Antibody Recognition of an HS6-Type Ribosomal Protein

A lone tyrosine, the only aromatic residue of the site, lay on a strand beside helices bearing glutamates, asparagines and aliphatic side chains. This surface belonged to the target, the HS6-type (S12/L30/L7a) ribosomal protein from Eubacteriales, and the binder was an antibody Fv. All structures and binding effects described here came from computation, not measurement.

Target sequence: MLDDLKHCKKAVGVKQSTKAVENGVASNVIIARDCEQRVVRGIIELCEANAIPVTYVDSMKQLGKACGIDVDAAVACILK

Starting design: VH: QVQLVQSGAEVKKPGASVKVSCKASGYTFTTRLINWVRQAPGQGLEWMGWIQPASGETNYAQKVQGRVTMTADTSTSTAYMDLRSLRSDDTAVYYCARAQISRSQIGLAVWGQGTTVTVSS VL: DIVMTQTPLSLSVTPGQPASISCKSSQSLLGPDGTNLLYWYLQKPGQPPQLLIYKASNRFSGVPDRFSGSGSGTDFTLKISRVEAEDVGIYYCMQTMSPSRTFGQGTKVEIK

In silico complex, binder last:
Amino acid sequence: MLDDLKHCKKAVGVKQSTKAVENGVASNVIIARDCEQRVVRGIIELCEANAIPVTYVDSMKQLGKACGIDVDAAVACILK
Amino acid sequence: QVQLVQSGAEVKKPGASVKVSCKASGYTFTTRLINWVRQAPGQGLEWMGWIQPASGETNYAQKVQGRVTMTADTSTSTAYMDLRSLRSDDTAVYYCARAQISRSQIGLAVWGQGTTVTVSS
Amino acid sequence: DIVMTQTPLSLSVTPGQPASISCKSSQSLLGPDGTNLLYWYLQKPGQPPQLLIYKASNRFSGVPDRFSGSGSGTDFTLKISRVEAEDVGIYYCMQTMSPSRTFGQGTKVEIK
């Protein structure tokens, strides 16, 4: 799963991932377990409402690295 | 205020088709799934499927797979459910429903008023 | 394909007495965030369903505190601490764990 993020179309960040889900172009959303719940509660509920699978990874550092960026990431999504 | 307003009652013969409309207002139509749920007389709720209006993506219940087409017209903010090859056991009230749009985007909190479809000889 | 099984299918209650409705799923409804993707609805006569409980145990806005939900995984319960005349109708559980949503068969609650 995480290896797939490096080479796929993706959006990184809560705001970009939320827009992708709302526009029907997200296939999966990935969330870091170590982020504050208040940061991600909204997109988790949006994914449920839109029938989008959610996958968790251990940390924001791990997710940022998997996305190929130099910063931590709380949320990313794979684009269709 | 979020509203889902459905088309009026229909009477059909077996073998015909019916197309029920669901006009949405009070929110950005394309951002949430529209679910369709039906209820035969004296029976429970049966989920039929959903459509994502932005992409046109659909997911249909197995019982109606092959007989149903769900569409959305983003220019009129209207979802449609078209059920073909009608049988008497398709007699039901048909509802459209969606998740709530406020802070909690949960469940099927907003429902249309229902459309009665009667299939009889 | 998640099957939702409600018991009992019918319940006749003296006003002011408690009522309890069970919902069992064929698969766990525990989502990846640790919440249960299970919802309770009441359909009053002649009306569309209305949401009562979301994520197994949370009352929806405007729902009286005599309604409570509990359970986790595959076994869930809706309780009405003191049934009132306005609580008459059919209660349904529903899951969103699968993209294909499913409802329980319904539990009809009547006043004795």

Residues are numbered sequentially along each chain, and those of the antibody are marked heavy or light. Each candidate was made from the current lead, initially the starting design, which could not be placed reliably on the target.

Candidate 1. As a result of heavy Q52A, predicted affinity decreased. The substitution cut an amide side chain in CDR-H2 back to a methyl group, removing reach and hydrogen-bonding capacity. Neither design had a dependable bound structure, so the loss could not be traced to a contact. Heavy Gln52 stayed.

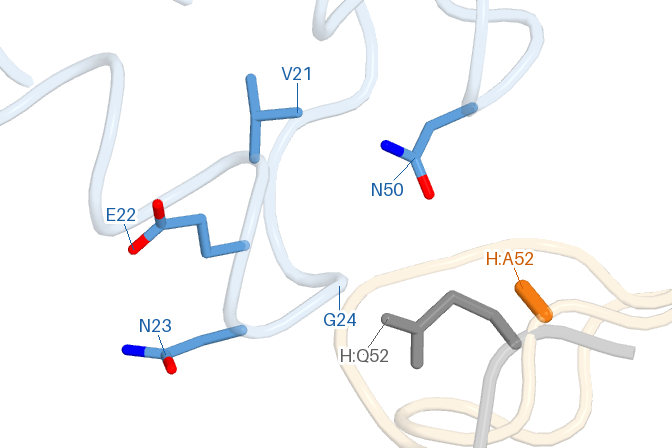
Heavy Q52A is shown with the old side chain in gray, the new one in orange, and target Val21, Glu22, Asn23, Gly24 and Asn50 in blue. Only one of the repeated predictions is pictured each time, with dashes for its possible hydrogen bonds; a bond that most other predictions lack is treated as absent in the text.

Candidate 2. Heavy T31N gave a worse predicted binder. In CDR-H1, a compact, branched threonine gave way to a more polar asparagine. The binding geometry was uncertain before and after, leaving the result unexplained, and the starting design remained the current lead.

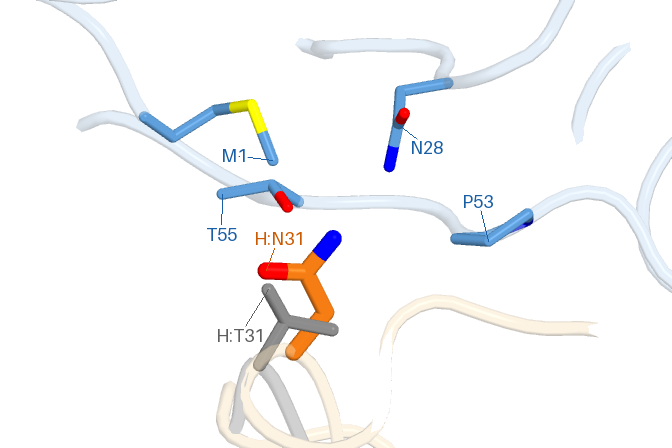
Heavy T31N is shown with target Met1, Asn28, Pro53 and Thr55, the old binder laid onto the new pose.

Candidate 3. The binder with heavy S104G was predicted to outbind the current lead. The complex now had a defined arrangement, in which heavy Gly104 of CDR-H3 just grazed target Glu45. Glycine permits backbone conformations that other residues disfavor, so the benefit may have come from loop shape more than from this faint contact. The substitution was carried forward.

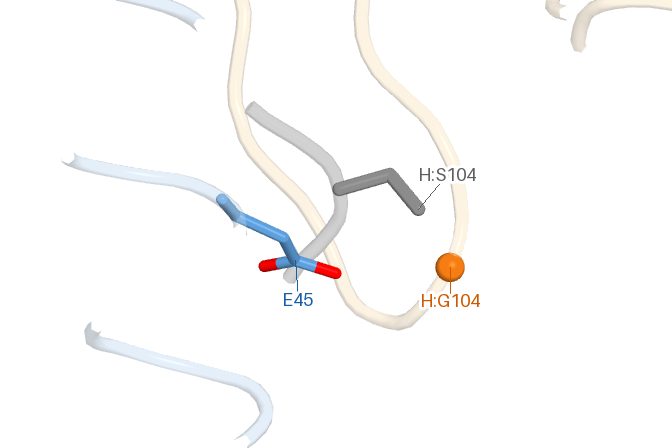
Heavy S104G is shown with target Glu45, the old binder laid onto the new pose.

Candidate 4. With heavy T30A + heavy S102T, computed affinity increased. Heavy residue 30 in CDR-H1 only brushed target Glu22, whether threonine or alanine, and heavy residue 102 in CDR-H3 made no lasting target contact in either form. The contacts did not explain the gain, and neither substitution could be credited alone. Both entered the current lead.

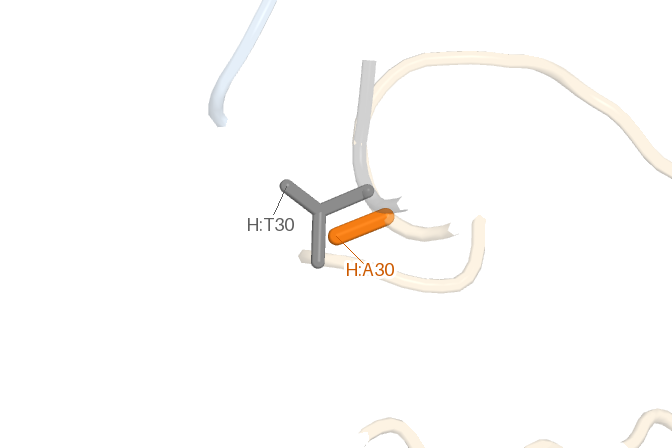
Heavy T30A is shown with no target residue near enough to be drawn.

Candidate 5. Heavy A30L + light R101Q made a far worse binder in the prediction. Heavy Ala30 had lain at the fringe of target Glu22, while light Arg101 in CDR-L3 had rested against target Ala51. The variant could no longer be positioned reliably. Added bulk at the first site or lost charge and reach at the second might have been responsible, and neither change was kept.

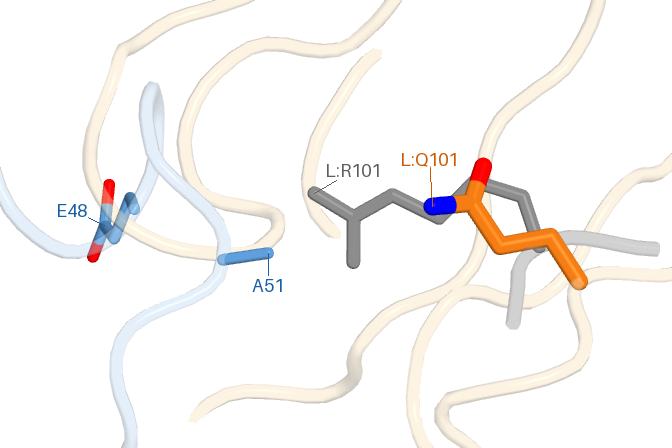
Light R101Q is shown with target Glu48 and Ala51, the variant laid onto the earlier design's pose.

Candidate 6. The binder with heavy R32W + heavy I101T was predicted to fall far short of the current lead. In CDR-H1, heavy Arg32 had only skimmed target Leu46 and Asn50, whereas tryptophan packed against Leu46 and Ala49. In CDR-H3, heavy Ile101 had pressed on target Glu45 and Ala49, whereas threonine scarcely reached Glu45. The new aromatic packing apparently could not offset the loss of a positive charge, of the isoleucine's nonpolar surface, or of both. The pair was dropped.

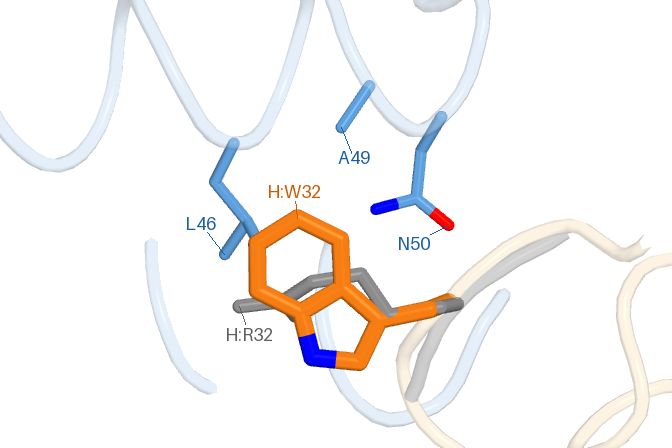
Heavy R32W is shown with target Leu46, Ala49 and Asn50.

Candidate 7. As a result of heavy R32K, modelled affinity fell. Lysine kept the charge and the marginal contact with target Asn50, but not that with Leu46. Elsewhere, heavy Gly104 lost a backbone hydrogen bond that it made to target Glu45 in the current lead. Other shifts looked favorable: light Tyr39 and light Thr96 gained hydrogen bonds to target Glu48, and the negative charge of light Asp33 no longer lay close to that glutamate. These mixed changes gave no clear explanation, although charge alone seemed insufficient to replace heavy Arg32, which stayed.

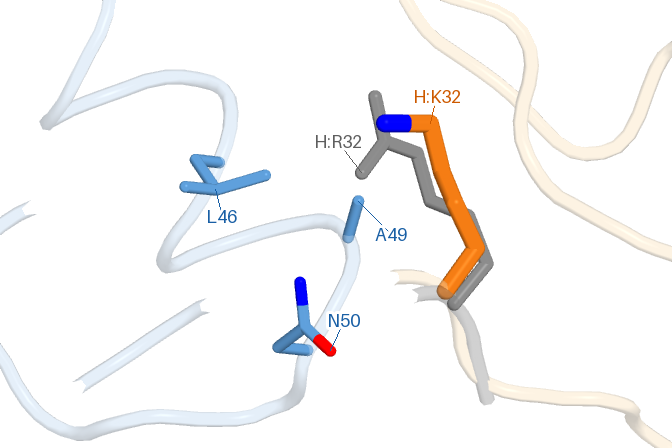
Heavy R32K is shown with target Leu46, Ala49 and Asn50.

Candidate 8. Heavy R32E + light K55W yielded a much worse predicted binder. The first substitution reversed a charge near target Leu46 and Asn50, and the second removed the CDR-L2 lysine that had formed a salt bridge with target Glu48. No trustworthy bound arrangement remained. A more negative antibody plausibly suited this glutamate-rich surface poorly, but the two effects were not separated. Both substitutions were discarded.

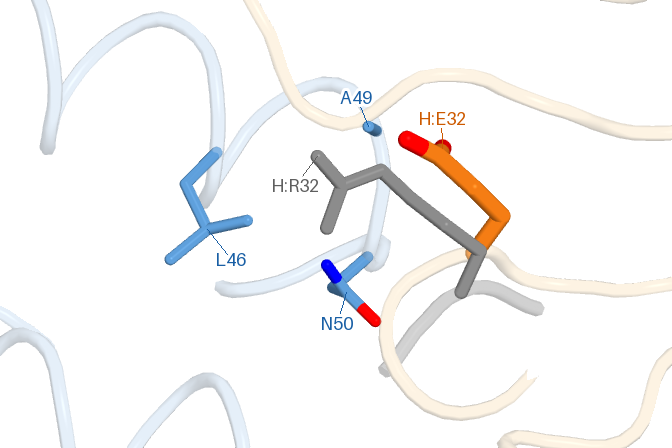
Heavy R32E is shown with target Leu46, Ala49 and Asn50, the variant laid onto the earlier design's pose.

Candidate 9. The binder with heavy W50F was computed to underperform the current lead by a wide margin. Both aromatic residues packed against target Ala51 from CDR-H2, so the contacts did not account for the loss. The larger indole may have filled the space better or supported neighboring loops. Heavy Trp50 was retained.

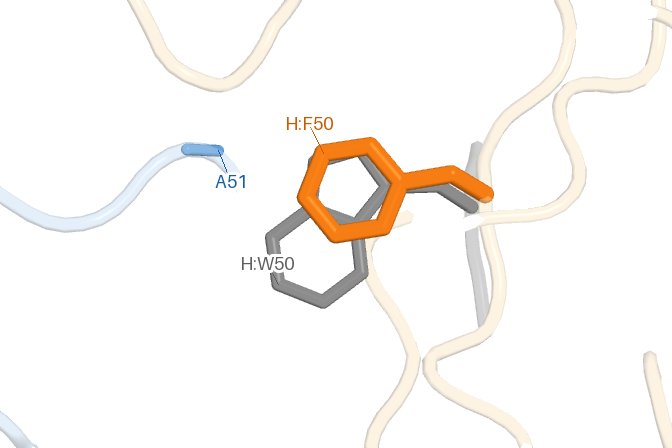
Heavy W50F is shown with target Ala51.

Candidate 10. With heavy A54M + heavy I101Y, predicted affinity dropped sharply. Heavy Ala54 in CDR-H2 had fitted against target Asn23, and heavy Ile101 against target Glu45 and Ala49. Once both were enlarged, the antibody's placement became uncertain. Crowding at either site was a reasonable inference, and the current lead stood.

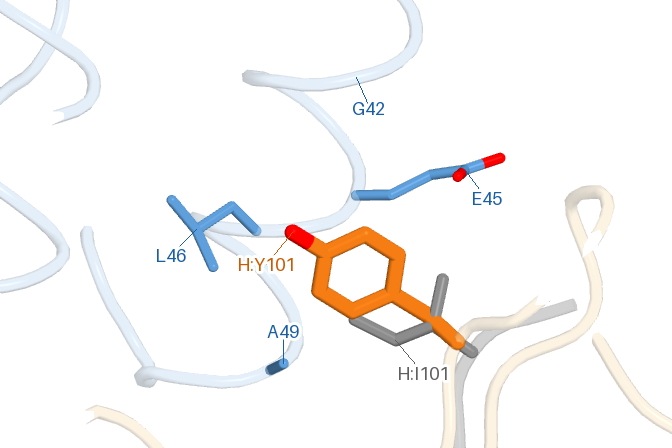
Heavy I101Y is shown with target Gly42, Glu45, Leu46 and Ala49.

Candidate 11. Heavy A54G + heavy G104H produced a worse modelled binder. Glycine gave up the alanine's packing on target Asn23. Histidine replaced the backbone hydrogen bond from heavy Gly104 to target Glu45 with packing and hydrogen bonds to target Arg41 and Glu45. The light chain gained contacts with target Ile44 and Glu48, but heavy Thr31 lost its backbone hydrogen bond to target Asn50, and heavy Ile101 its packing on target Glu45. The new contacts may have come at the expense of more useful ones, and the pair was set aside.

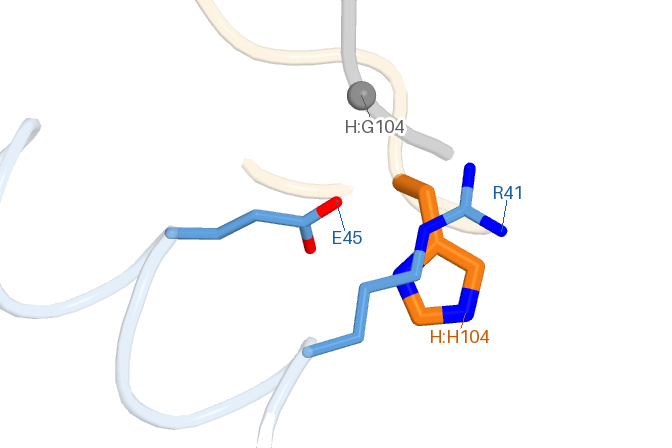
Heavy G104H is shown with target Arg41 and Glu45.

Candidate 12. The binder with heavy A99R + light R101L was expected to bind far more weakly than the current lead. Heavy Ala99 in CDR-H3 had sat against target Ala49, and light Arg101 against target Ala51, but the variant had no well-defined binding mode. A contact between alanines probably left little room for arginine, although the loss of the light-chain charge could equally have mattered. Neither substitution was adopted.

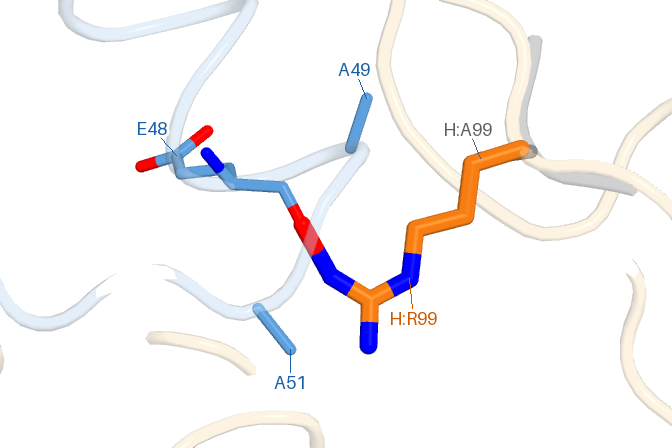
Heavy A99R is shown with target Glu48, Ala49 and Ala51.

Candidate 13. As a result of light L37R, predicted affinity increased greatly. Leucine at this CDR-L1 position had made no persistent target contact, whereas arginine lay against target Glu48 and formed a salt bridge with it. Light Asp33 ceased to sit close to that like charge and packed on target Ile44, while light Pro32 met target Val54 and heavy Arg32 met target Leu46. Heavy Gly104 lost its hydrogen bond to target Glu45, and heavy Ile106 its packing on target Ala49. Pairing the glutamate with a long, positive side chain probably helped outweigh these losses. This candidate became the current lead.

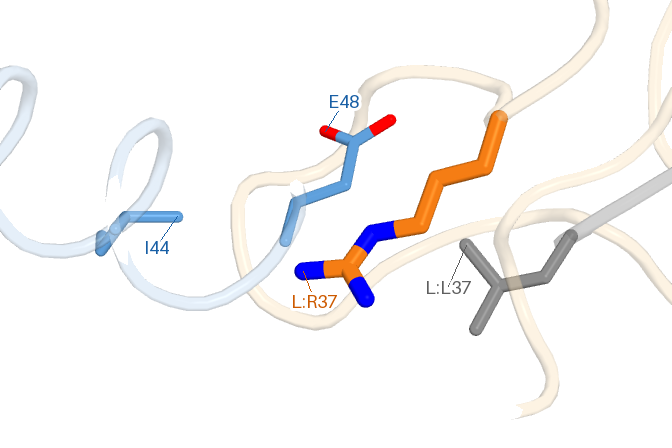
Light L37R is shown with target Ile44 and Glu48.

Candidate 14. Heavy A30T + light G31F gave a better predicted binder. The heavy substitution restored the original threonine, still in only glancing contact with target Glu22. In CDR-L1, where glycine had made no stable contact, phenylalanine covered target Ile44, Val54 and Tyr56. Heavy Arg32 and light Pro32 lost their packing on target Leu46 and Val54, respectively, and light Arg101 lost a hydrogen bond to the backbone of target Ala49. Burial of the hydrophobic patch was the likelier source of the gain, though it was not tested alone. Both substitutions were carried forward.

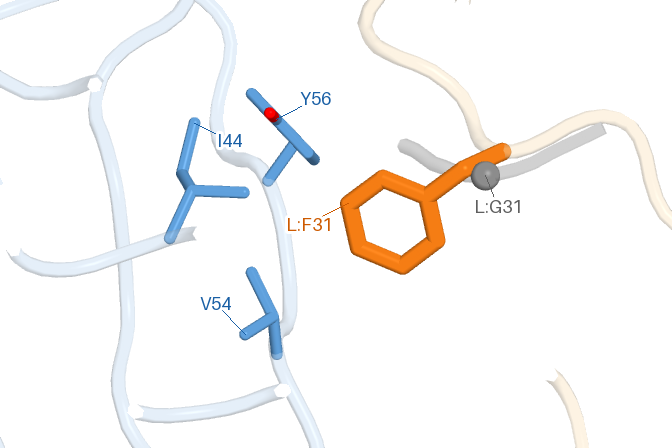
Light G31F is shown with target Ile44, Val54 and Tyr56.

Candidate 15. The binder with heavy L33I + heavy S55N roughly matched the current lead in computed affinity. In CDR-H1, isoleucine kept the leucine's packing on target Asn50, added a backbone hydrogen bond to it and reached target Ala49. In CDR-H2, asparagine exchanged the serine's packing on target Gly24 for a hydrogen bond to its backbone. These conservative changes were either individually neutral or mutually offsetting, and they were not kept.

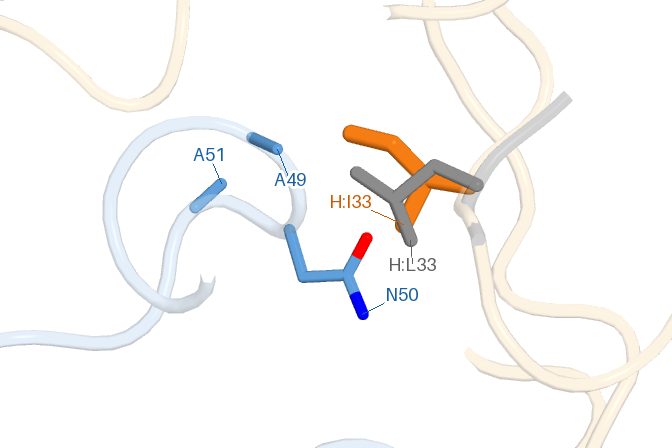
Heavy L33I is shown with target Ala49, Asn50 and Ala51.

Candidate 16. Heavy S55L + light R101K made a far worse modelled binder. Heavy Ser55 had lain against target Gly24, and light Arg101 had by now been hydrogen-bonding to the backbone of target Glu48. The variant's position on the target was unresolved. Leucine may have been too bulky or nonpolar for its site, or lysine unable to reproduce the guanidinium group's bonding geometry. The current lead was unchanged.

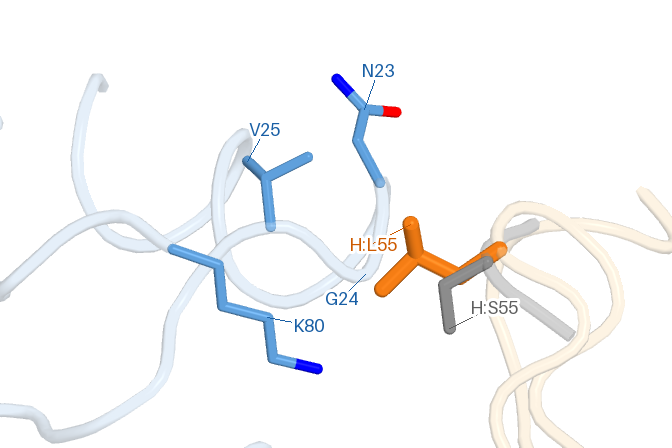
Heavy S55L is shown with target Asn23, Gly24, Val25 and Lys80, the variant laid onto the earlier design's pose.

Candidate 17. With light D33L, predicted affinity held about level. The CDR-L1 aspartate had packed on target Ile44, whereas leucine lay against target Gln37 and Tyr56. Light Lys55 switched its salt bridge from target Glu48 to Glu45, and light Arg101 regained its hydrogen bond to the backbone of target Ala49. The exchanges appeared to balance, and light Asp33 stayed.

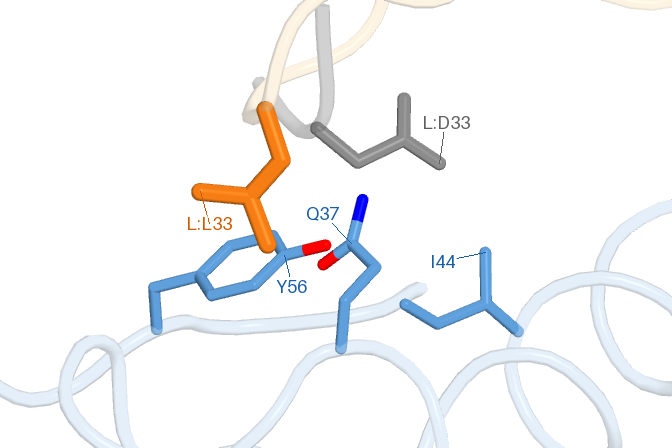
Light D33L is shown with target Gln37, Ile44 and Tyr56.

The best design overall was candidate 14, which differed from the start by heavy S102T + heavy S104G + light G31F + light L37R. It was predicted to bind far better than the starting design, and its interface was modelled with confidence.

Final design: VH: QVQLVQSGAEVKKPGASVKVSCKASGYTFTTRLINWVRQAPGQGLEWMGWIQPASGETNYAQKVQGRVTMTADTSTSTAYMDLRSLRSDDTAVYYCARAQITRGQIGLAVWGQGTTVTVSS VL: DIVMTQTPLSLSVTPGQPASISCKSSQSLLFPDGTNRLYWYLQKPGQPPQLLIYKASNRFSGVPDRFSGSGSGTDFTLKISRVEAEDVGIYYCMQTMSPSRTFGQGTKVEIK

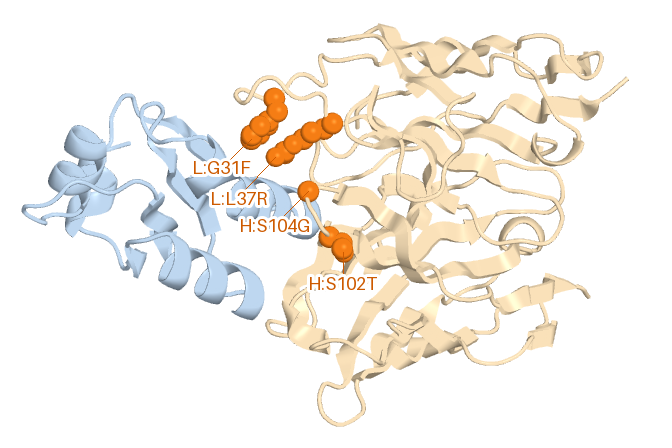
The whole final complex is shown with the target in pale blue, the binder in pale orange and the side chains that differ from the start as orange spheres.

Above all, the predictions favored positive charges and hydrogen-bond donors around target Glu48. Light Arg37 and light Lys55 supplied salt bridges, light Tyr39 and light Thr96 supplied hydrogen bonds, and light Arg101 bonded to its backbone. Beside this polar center, they appeared to favor an aromatic ring at light position 31, over target Ile44, Val54 and Tyr56.

On the heavy chain, the predictions favored tryptophan at position 50 against target Ala51, glycine at 104, threonine at 31 and glutamine at 52. Arginine was preferred at heavy position 32 and ultimately paired with target Glu22, while heavy Glu57 paired with target Lys80. The small heavy residues Ala54, Ser55 and Ala99 fitted against target Asn23, Gly24 and Ala49, and heavy Ile101 and Ile106 laid nonpolar surface along the helix bearing target Glu45.

The predictions argued against even conservative replacement of heavy Trp50 or heavy Arg32. On the less direct evidence of paired substitutions, they also disfavored replacing light Lys55, light Arg101 or heavy Ile101, and placing bulky side chains at heavy positions 54, 55 and 99.